# Nanobody changes at the surface of an Aeromonas veronii antirestriction protein

The nanobody covers a mixed surface on the antirestriction protein of Aeromonas veronii: the edge of a β-strand, a hydrophobic patch where strands meet a helix, and the polar loops beside them. All structures and binding outcomes here come from computation, and none has been measured in an experiment.

Target sequence: MLSIRGGSWEYCEDSLTGTWYMRPVDTSQSIHIAVFGNFFDEKVSPDAAGVIVTLFALNTLCYRFQNEPKVFEAFERLKEFAAKHQEGGAIYRAID

Starting nanobody: QVQLQESGGGLVQAGGSLRLSCAASGTNLSDYVNGWYRQAPGKERELVAGIFSDFVFLYADSVKSRFTISRDNAKNTVYLQMNSLKPEDTAVYYCAALDLGGVMADYWGQGTQVTVSS

Predicted starting complex, target first:
């Protein structure tokens, strides 16, 4: 996993698949995510938090630009990455 | 030119409340991830709370249920409501805006001091 820092958030990329997401720069604290409407209110690692928020951002872009295949491909790849993630259950509950 | 200006800090007794404001100019805060960070003397800056959209919120575990981040899009202002304050919350609080749409660019305010006395 390649990581490039840009301030308080860092870009993460799986060089094998090109899957990418943004996450908070490494902290010693778990992050609590609340998603209105999904009744999700759970503590996750900073890495899982990054995957969750990036999936929401890409989902928004998919709706806004329905004909843009690059956005849809990025979204689908990150969902596949999330399914194999150590915290995949929490991630999928957050985005349900 | 994007500018972020924090206000609302001050001295408060433990158990008290403060509301921080971060007014933005030069852009719409709703186009960014908005966050509050804090830095106590001798410590690293840490994430306190963030808004990713109107419905996705992040909190550090140490402030969950005591702090609430919110945004007023009409006023282009993000807030941090801080309740049940503890001496450990003493820090300079910074507002930040993060652009997830391209090259990472963080915009930061100058900071506002929060001091919680026992």
């Amino acid at each position: 996993m390649l990581s490039i820092r840009g301030g308080s958030w860092e870009y993460c990329e799986d060089s094998l698949t090109g899957t990418w997401y943004m996450r908070p720069v490494d902290t010693s604290q778990s992050i609590h995510i609340a998603v209105f409407g999904n009744f999700f209110d759970e503590k996750v690692s900073p890495d899982a938090a990054g995957v969750i928020v990036t999936l929401f951002a890409l989902n928004t872009l998919c709706y806004r630009f329905q004909n843009e295949p690059k956005v849809f491909e990025a979204f689908e790849r990150l969902k596949e990455f999330a399914a194999k993630h150590q915290e995949g259950g929490a991630i999928y509950r957050a985005i349900d | 030119q994007v500018q972020l200006q924090e206000s609302g800090g001050g001295l408060v007794q433990a158990g008290g409340s403060l509301r921080l404001s971060c007014a933005a100019s030069g852009t719409n805060l709703s186009d960014y991830v908005n966050g509050w960070y804090r830095q106590a003397p001798g410590k690293e800056r840490e994430l306190v709370a963030g808004i990713f959209s109107d419905f996705v919120f992040l909190y550090a575990d140490s402030v969950k249920s005591r702090f609430t981040i919110s945004r007023d899009n009409a006023k282009n202002t993000v807030y941090l409501q801080m309740n049940s304050l503890k001496p450990e919350d003493t820090a300079v609080y910074y507002c930040a805006a993060l652009d997830l749409g391209g090259v990472m660019a963080d915009y930061w305010g100058q900071g506002t001091q929060v001091t919680v006395s026992s």

Residues are numbered sequentially along each chain, without an antibody numbering scheme. At the start, binder F55, F57, Y59 and D61 pair backbone to backbone with target F36, A34, H32 and S30. Binder L58, in CDR2, lies against target W9, I31, I33 and V53, while CDR3 covers target W9 and M22.

## Step 1: Y59D

Y59D, in CDR2, is predicted to impair binding. The tyrosine forms a backbone hydrogen bond with target H32, whereas the aspartate variant cannot be placed reliably on the target. Aspartate has the same backbone groups, so the ring may help by supporting this stretch of the binder. The starting design remains the running best.

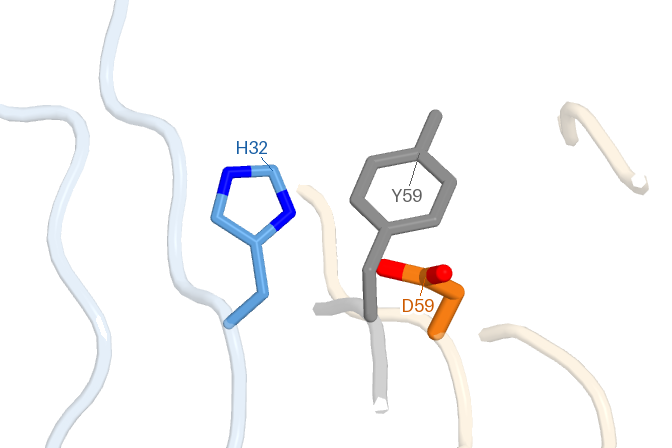
Y59D beside target H32, with the old side chain in gray, the new one in orange and the target in blue. In every panel, a dashed line is a polar contact in that particular model; the text goes by what most predictions agree on, which may be fewer bonds.

## Step 2: D31E

D31E, in CDR1, leaves the modelled interaction essentially unchanged. Neither acid makes a lasting contact with the target, so the longer side chain apparently has nothing useful to reach. The change is not kept.

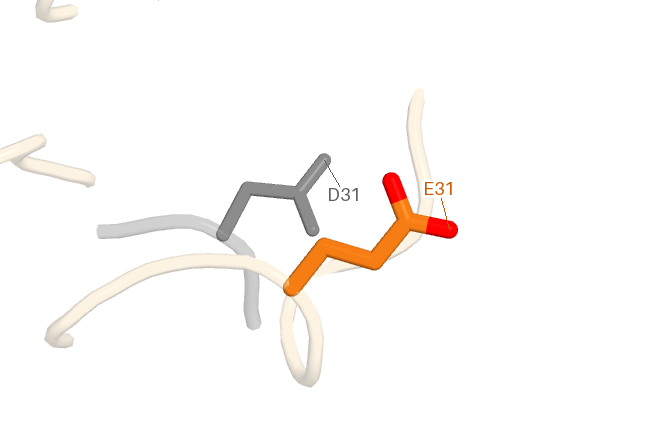
D31E, with no target residue near enough to be drawn.

## Step 3: Y59G

With Y59G, the modelled interaction gets much weaker. The pairing with target H32 gives way to an uncertain binding arrangement. Glycine removes the side chain and frees the backbone, which fits the idea that tyrosine holds this strand in shape. Y59 stays.

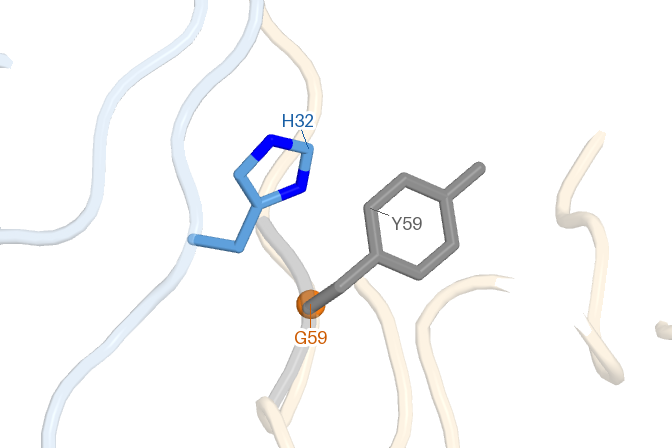
Y59G next to target H32.

## Step 4: N28S

N28S, in CDR1, is predicted to improve binding. Neither asparagine nor serine touches the target consistently, so the contacts do not explain the gain. S28 enters the running best.

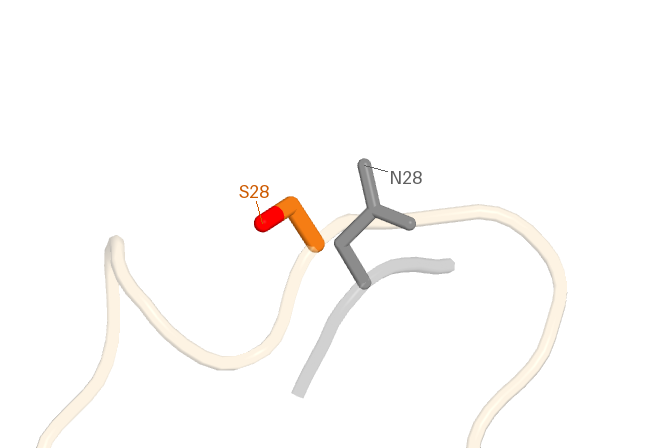
N28S, with no target residue within drawing range.

## Step 5: F57I and M104P

F57I in CDR2 and M104P in CDR3 together make the modelled interaction stronger. I57 keeps the backbone hydrogen bond to target A34 and adds packing against target F36. Binder M104, by now resting on target G6, becomes a proline that meets target M22. Elsewhere, binder V56 reaches target I33 and binder L100 reaches target A57.

A β-branched isoleucine suits a strand, and proline may stiffen CDR3, but their contributions cannot be separated here. Both are carried forward.

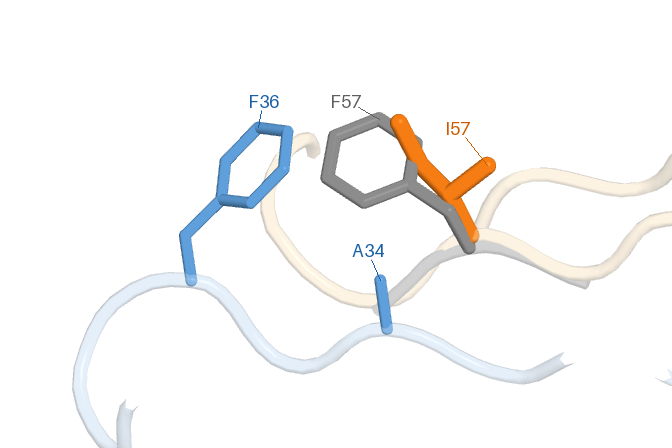
F57I with target A34 and F36.

## Step 6: F55T and D106E

Predicted binding stays about level with F55T in CDR2 and D106E in CDR3. Threonine preserves the backbone bond to target F36 but gives up the ring's packing against target V35, F36 and F56. Glutamate keeps the aspartate's contact with target G7 and hydrogen bonds to target S8, adding packing against S8 and a bond to the backbone of target W9. Binder L58 loses touch with that tryptophan. Gains and losses may cancel, and neither change is kept.

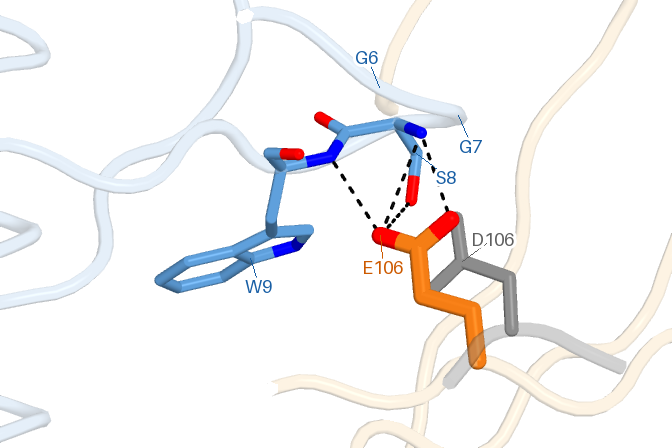
D106E alongside target G6, G7, S8 and W9.

## Step 7: P104M and D106E

Combining P104M with D106E makes no clear difference to the modelled interaction. Methionine touches target E10 and Y11 as well as M22, the proline's partner. E106 again extends its hydrogen bonding to the backbone of target W9, and binder Y37 gains a bond to target S8. However, binder V56 leaves target I33 and binder L58 leaves target W9, so losses in CDR2 may offset the additions. The running best retains P104 and D106.

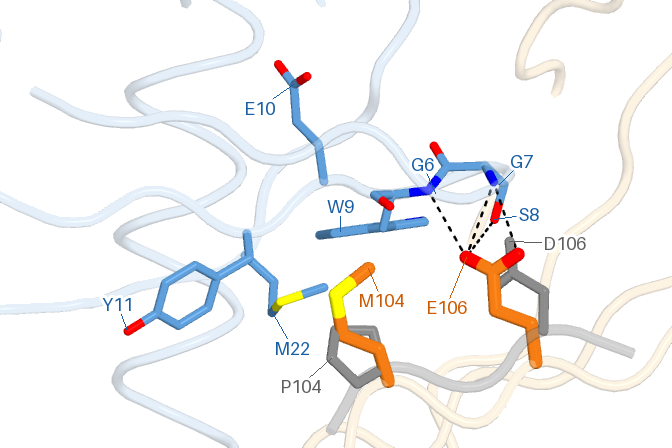
D106E and P104M with target G6 through Y11 and M22.

## Step 8: F52L

The modelled interaction gets weaker with F52L, in CDR2. In the running best, the phenylalanine spans F56 and A57 on the target helix, while leucine reaches only F56. Binder F55 and V56 also lose target V35 and I33, respectively. Binder E46 moves away from the like charge of target D26, but any relief appears too small to compensate. The broad ring probably supports the packing around it, and F52 stays.

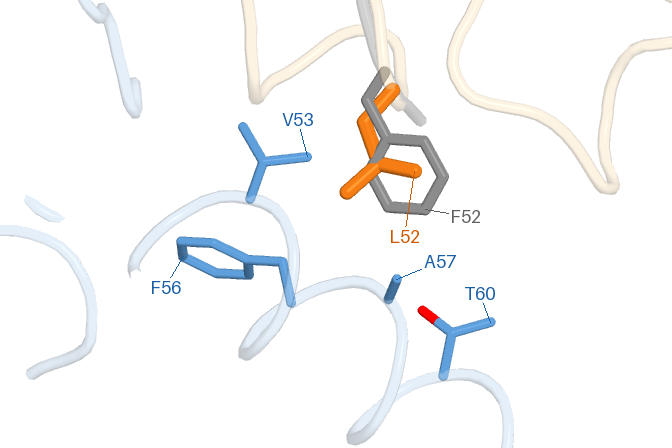
F52L facing target V53, F56, A57 and T60.

## Step 9: L58I

L58I is predicted to impair binding. Isoleucine still touches target W9, I31 and I33 but misses V53. Binder F55 also loses target V35, and binder D106 loses a hydrogen bond to target S8. The two isomers are similarly hydrophobic, so shape is the likely cause: branching nearer the backbone seems to fill this site less well. The change is dropped.

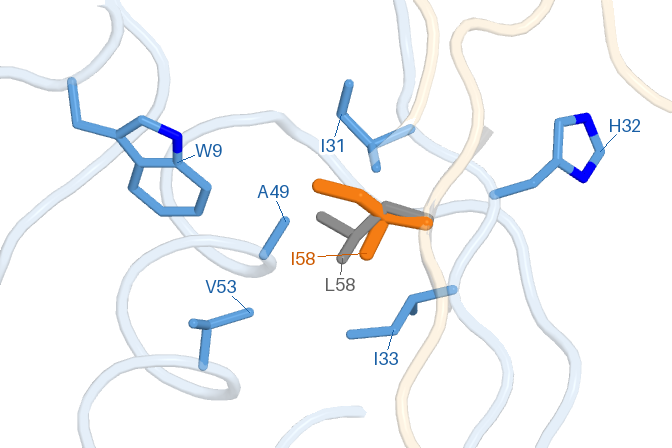
L58I among target W9, I31, I33 and V53.

## Step 10: L58G and Y59V

Together, L58G and Y59V make the modelled interaction weaker. The binder takes up a different position, without the leucine's hydrophobic contacts or the tyrosine's backbone bond to target H32. G58 only grazes target L61 and V71, and V59 scarcely reaches target E68. Removing the leucine side chain plausibly loosens CDR2, though replacing Y59 has already proved costly alone. Neither change is kept.

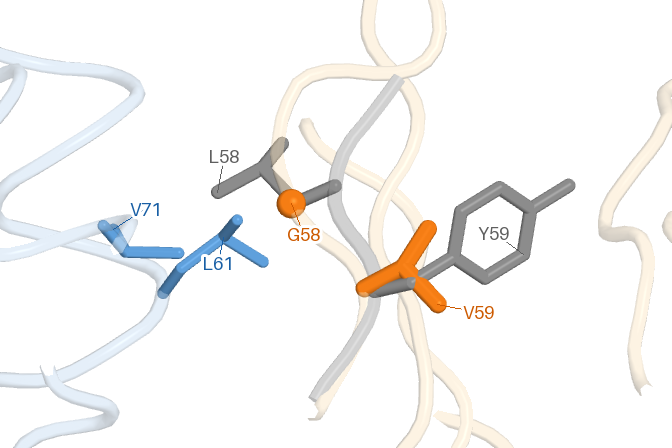
L58G and Y59V near target L61 and V71, with the old binder superimposed on the new pose.

## Step 11: L100K

L100K, in CDR3, is predicted to impair binding severely. Leucine lies against target M22 and A57, but with lysine no dependable placement of the binder emerges. A likely reason is the cost of taking a charged group out of water and setting it among nonpolar side chains. The running best keeps L100.

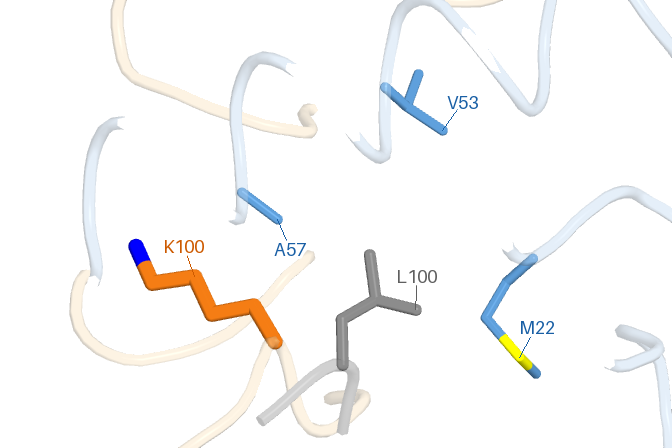
L100K with target M22, V53 and A57.

## Step 12: I57P and D106T

With I57P and D106T, the modelled interaction gets far weaker. Beforehand, I57 bonds to the backbone of target A34 and touches F36, while D106 engages target G7 and S8. Afterwards, the binder's position is uncertain. Proline lacks the amide hydrogen used in strand pairing, making it the likelier culprit, but threonine also removes the carboxylate at 106. Both changes are discarded.

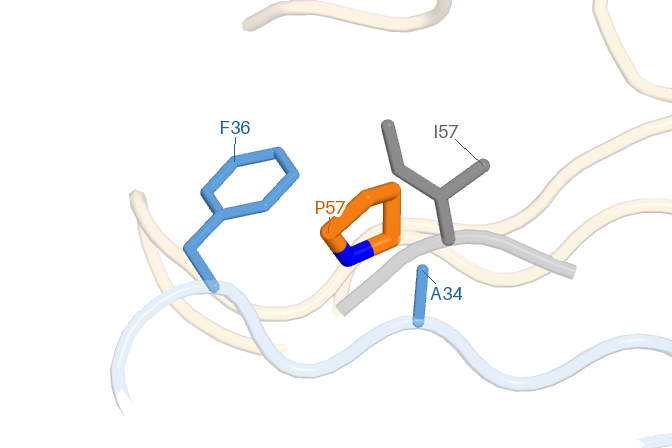
I57P beside target A34 and F36.

## Step 13: D106M

D106M makes the modelled interaction weaker. The aspartate's contact with target G7 and hydrogen bonds to S8 are exchanged for packing against target I4 and W9. Binder Y37 gains packing against W9, while binder L58 loses it. This target loop offers backbone and hydroxyl donors, which seem better served by a strong acceptor than by a nonpolar chain. The change is not carried forward.

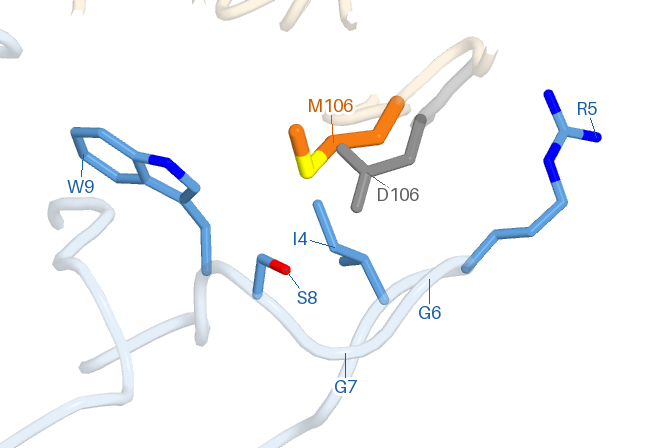
D106M along target I4 through W9.

## Step 14: F52Y and S53R

The CDR2 pair F52Y and S53R is predicted to impair binding. The ring at 52 shifts from target F56 and A57 to V53. Binder S53 only brushes target T60, whereas arginine lies against target W9. Binder L58 loses W9, binder F55 loses target V35, and the salt bridge between binder K64 and target D41 disappears. Either the added hydroxyl or the bulky arginine could be unsettling CDR2, and neither is kept.

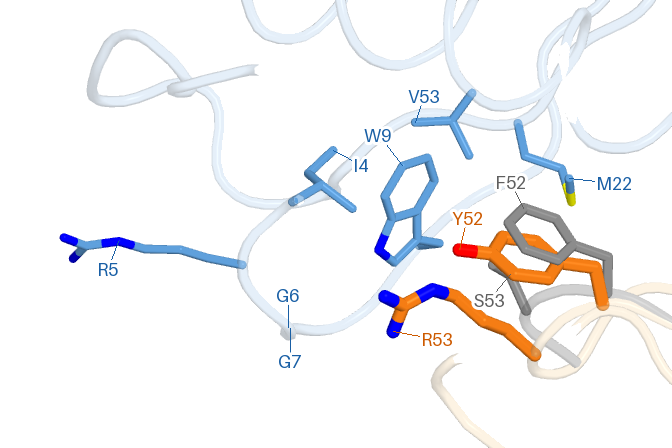
F52Y and S53R near target W9, M22 and V53, with the old binder overlaid on the new pose.

## Step 15: V33I and L58W

The modelled interaction gets stronger with V33I in CDR1 and L58W in CDR2. Binder I33 keeps the valine's contact with target W9 and extends to target V53. W58 meets the same target residues as leucine (W9, I31, I33 and V53) with a larger side chain. Binder I57 gains packing against target A34, while binder P104 loses target M22.

Fuller occupation of the hydrophobic patch is a reasonable explanation, although neither change is tested alone. Both join the running best.

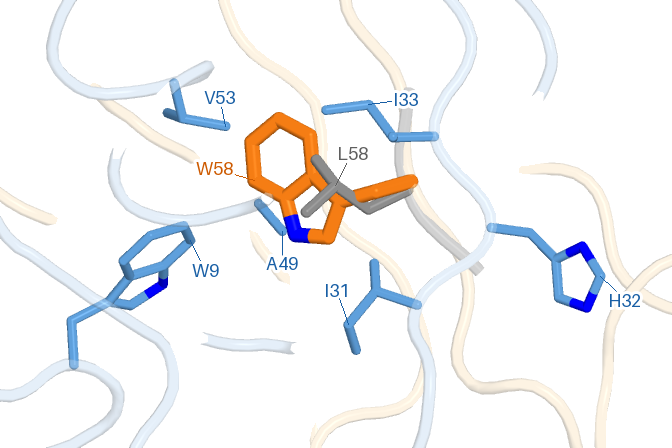
L58W surrounded by target W9, I31, I33 and V53.

## Step 16: D106E

D106E, now on its own, is predicted to improve binding. In the current running best, the aspartate no longer holds a steady contact with the target. Glutamate, one methylene longer, lies against target S8 and hydrogen-bonds to its backbone and side chain.

The extra reach may matter more than in steps 6 and 7, where aspartate already engaged S8 and a second change could have masked a benefit. E106 is carried forward.

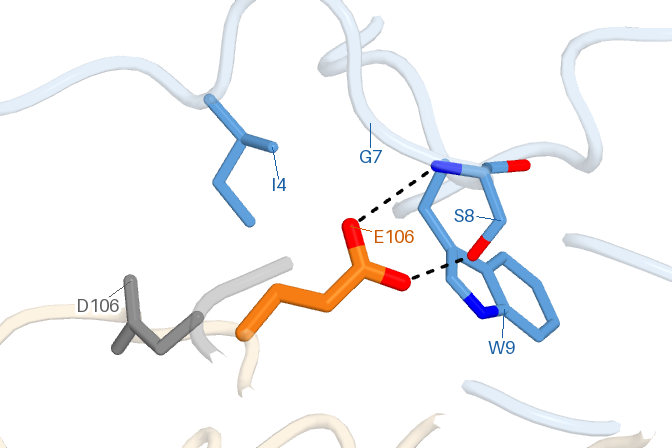
D106E with target I4, G7, S8 and W9.

## Step 17: L100P and E106L

L100P and E106L leave the modelled interaction much weaker. Position 100 exchanges target M22 for A57, and leucine at 106 gives up the hydrogen bonds to target S8 for glancing contact with target L2 and S3. Binder K64 regains its salt bridge to target D41, but binder F55 loses target V35. The missing carboxylate echoes step 13, and proline may also distort CDR3. The running best is unchanged.

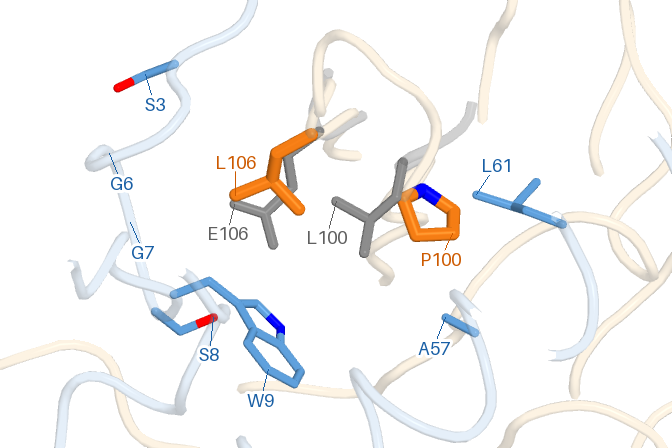
E106L and L100P with target S3, S8, W9, A57 and L61.

## Step 18: V56L and L100I

V56L in CDR2 and L100I in CDR3 are together predicted to improve binding. Position 56 keeps target F56 and trades the target's strand residues I33 and V35 for V53. Position 100 moves from target M22 to A57 and L61.

Binder L47 gains a hydrogen bond from its backbone to target D26, and binder K64 recovers its salt bridge with target D41. In exchange, binder Y37 loses its bond to target W9, binder F55 its packing against target V35, and binder D61 a salt bridge to target K43. Both new side chains lean toward the target helix, which may account for their joint benefit. Both are kept.

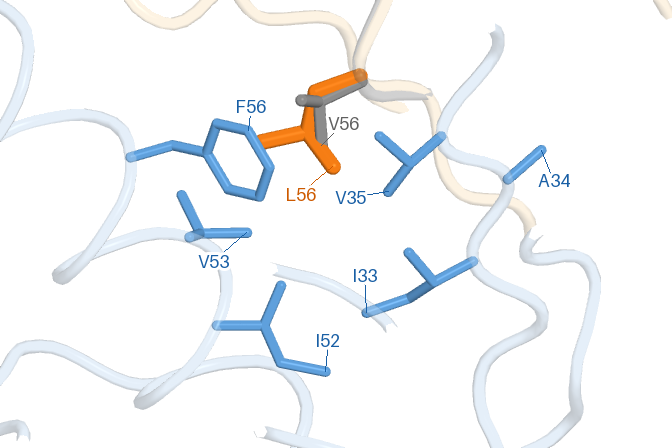
V56L among target I33, V35, V53 and F56.

## The resulting design

The overall best carries N28S, V33I, V56L, F57I, L58W, L100I, M104P and D106E. Its modelled interaction is far stronger than that of the starting design, and its interface is predicted with confidence.

Final nanobody: QVQLQESGGGLVQAGGSLRLSCAASGTSLSDYINGWYRQAPGKERELVAGIFSDFLIWYADSVKSRFTISRDNAKNTVYLQMNSLKPEDTAVYYCAALDIGGVPAEYWGQGTQVTVSS

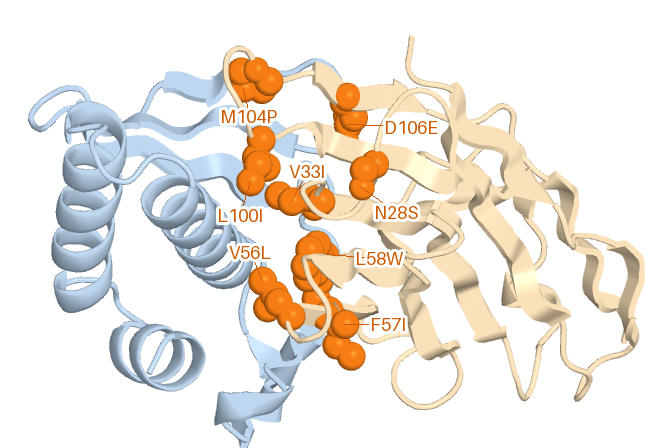
The whole final complex, with the target in pale blue, the binder in pale orange and side chains that differ from the start as orange spheres.

## What this target wants from a binder

The predictions favor a binder strand that pairs with the target's edge, through binder positions 55, 57, 59 and 61 opposite target F36, A34, H32 and S30. Isoleucine suits 57, and tyrosine is preferred at 59 even though its contact runs through the backbone.

Beside that strand, they favor hydrophobic side chains fitted to target W9 and the helix from V53 to L61. The best combination has phenylalanine at binder position 52, tryptophan at 58 with isoleucine at 33, and leucine at 56 with isoleucine at 100. At the polar rim, they favor an acid at 106 long enough to reach target S8. Framework residues complete that rim, with binder E46 and S62 bonding to target Q29 and binder K64 pairing with target D41.

The predictions argue against glycine or aspartate at 59, lysine at 100, leucine at 52, isoleucine at 58 and a nonpolar side chain at 106. Proline at 57 or 100, glycine at 58, and tyrosine at 52 with arginine at 53 also look unfavorable, though that evidence comes only from paired changes.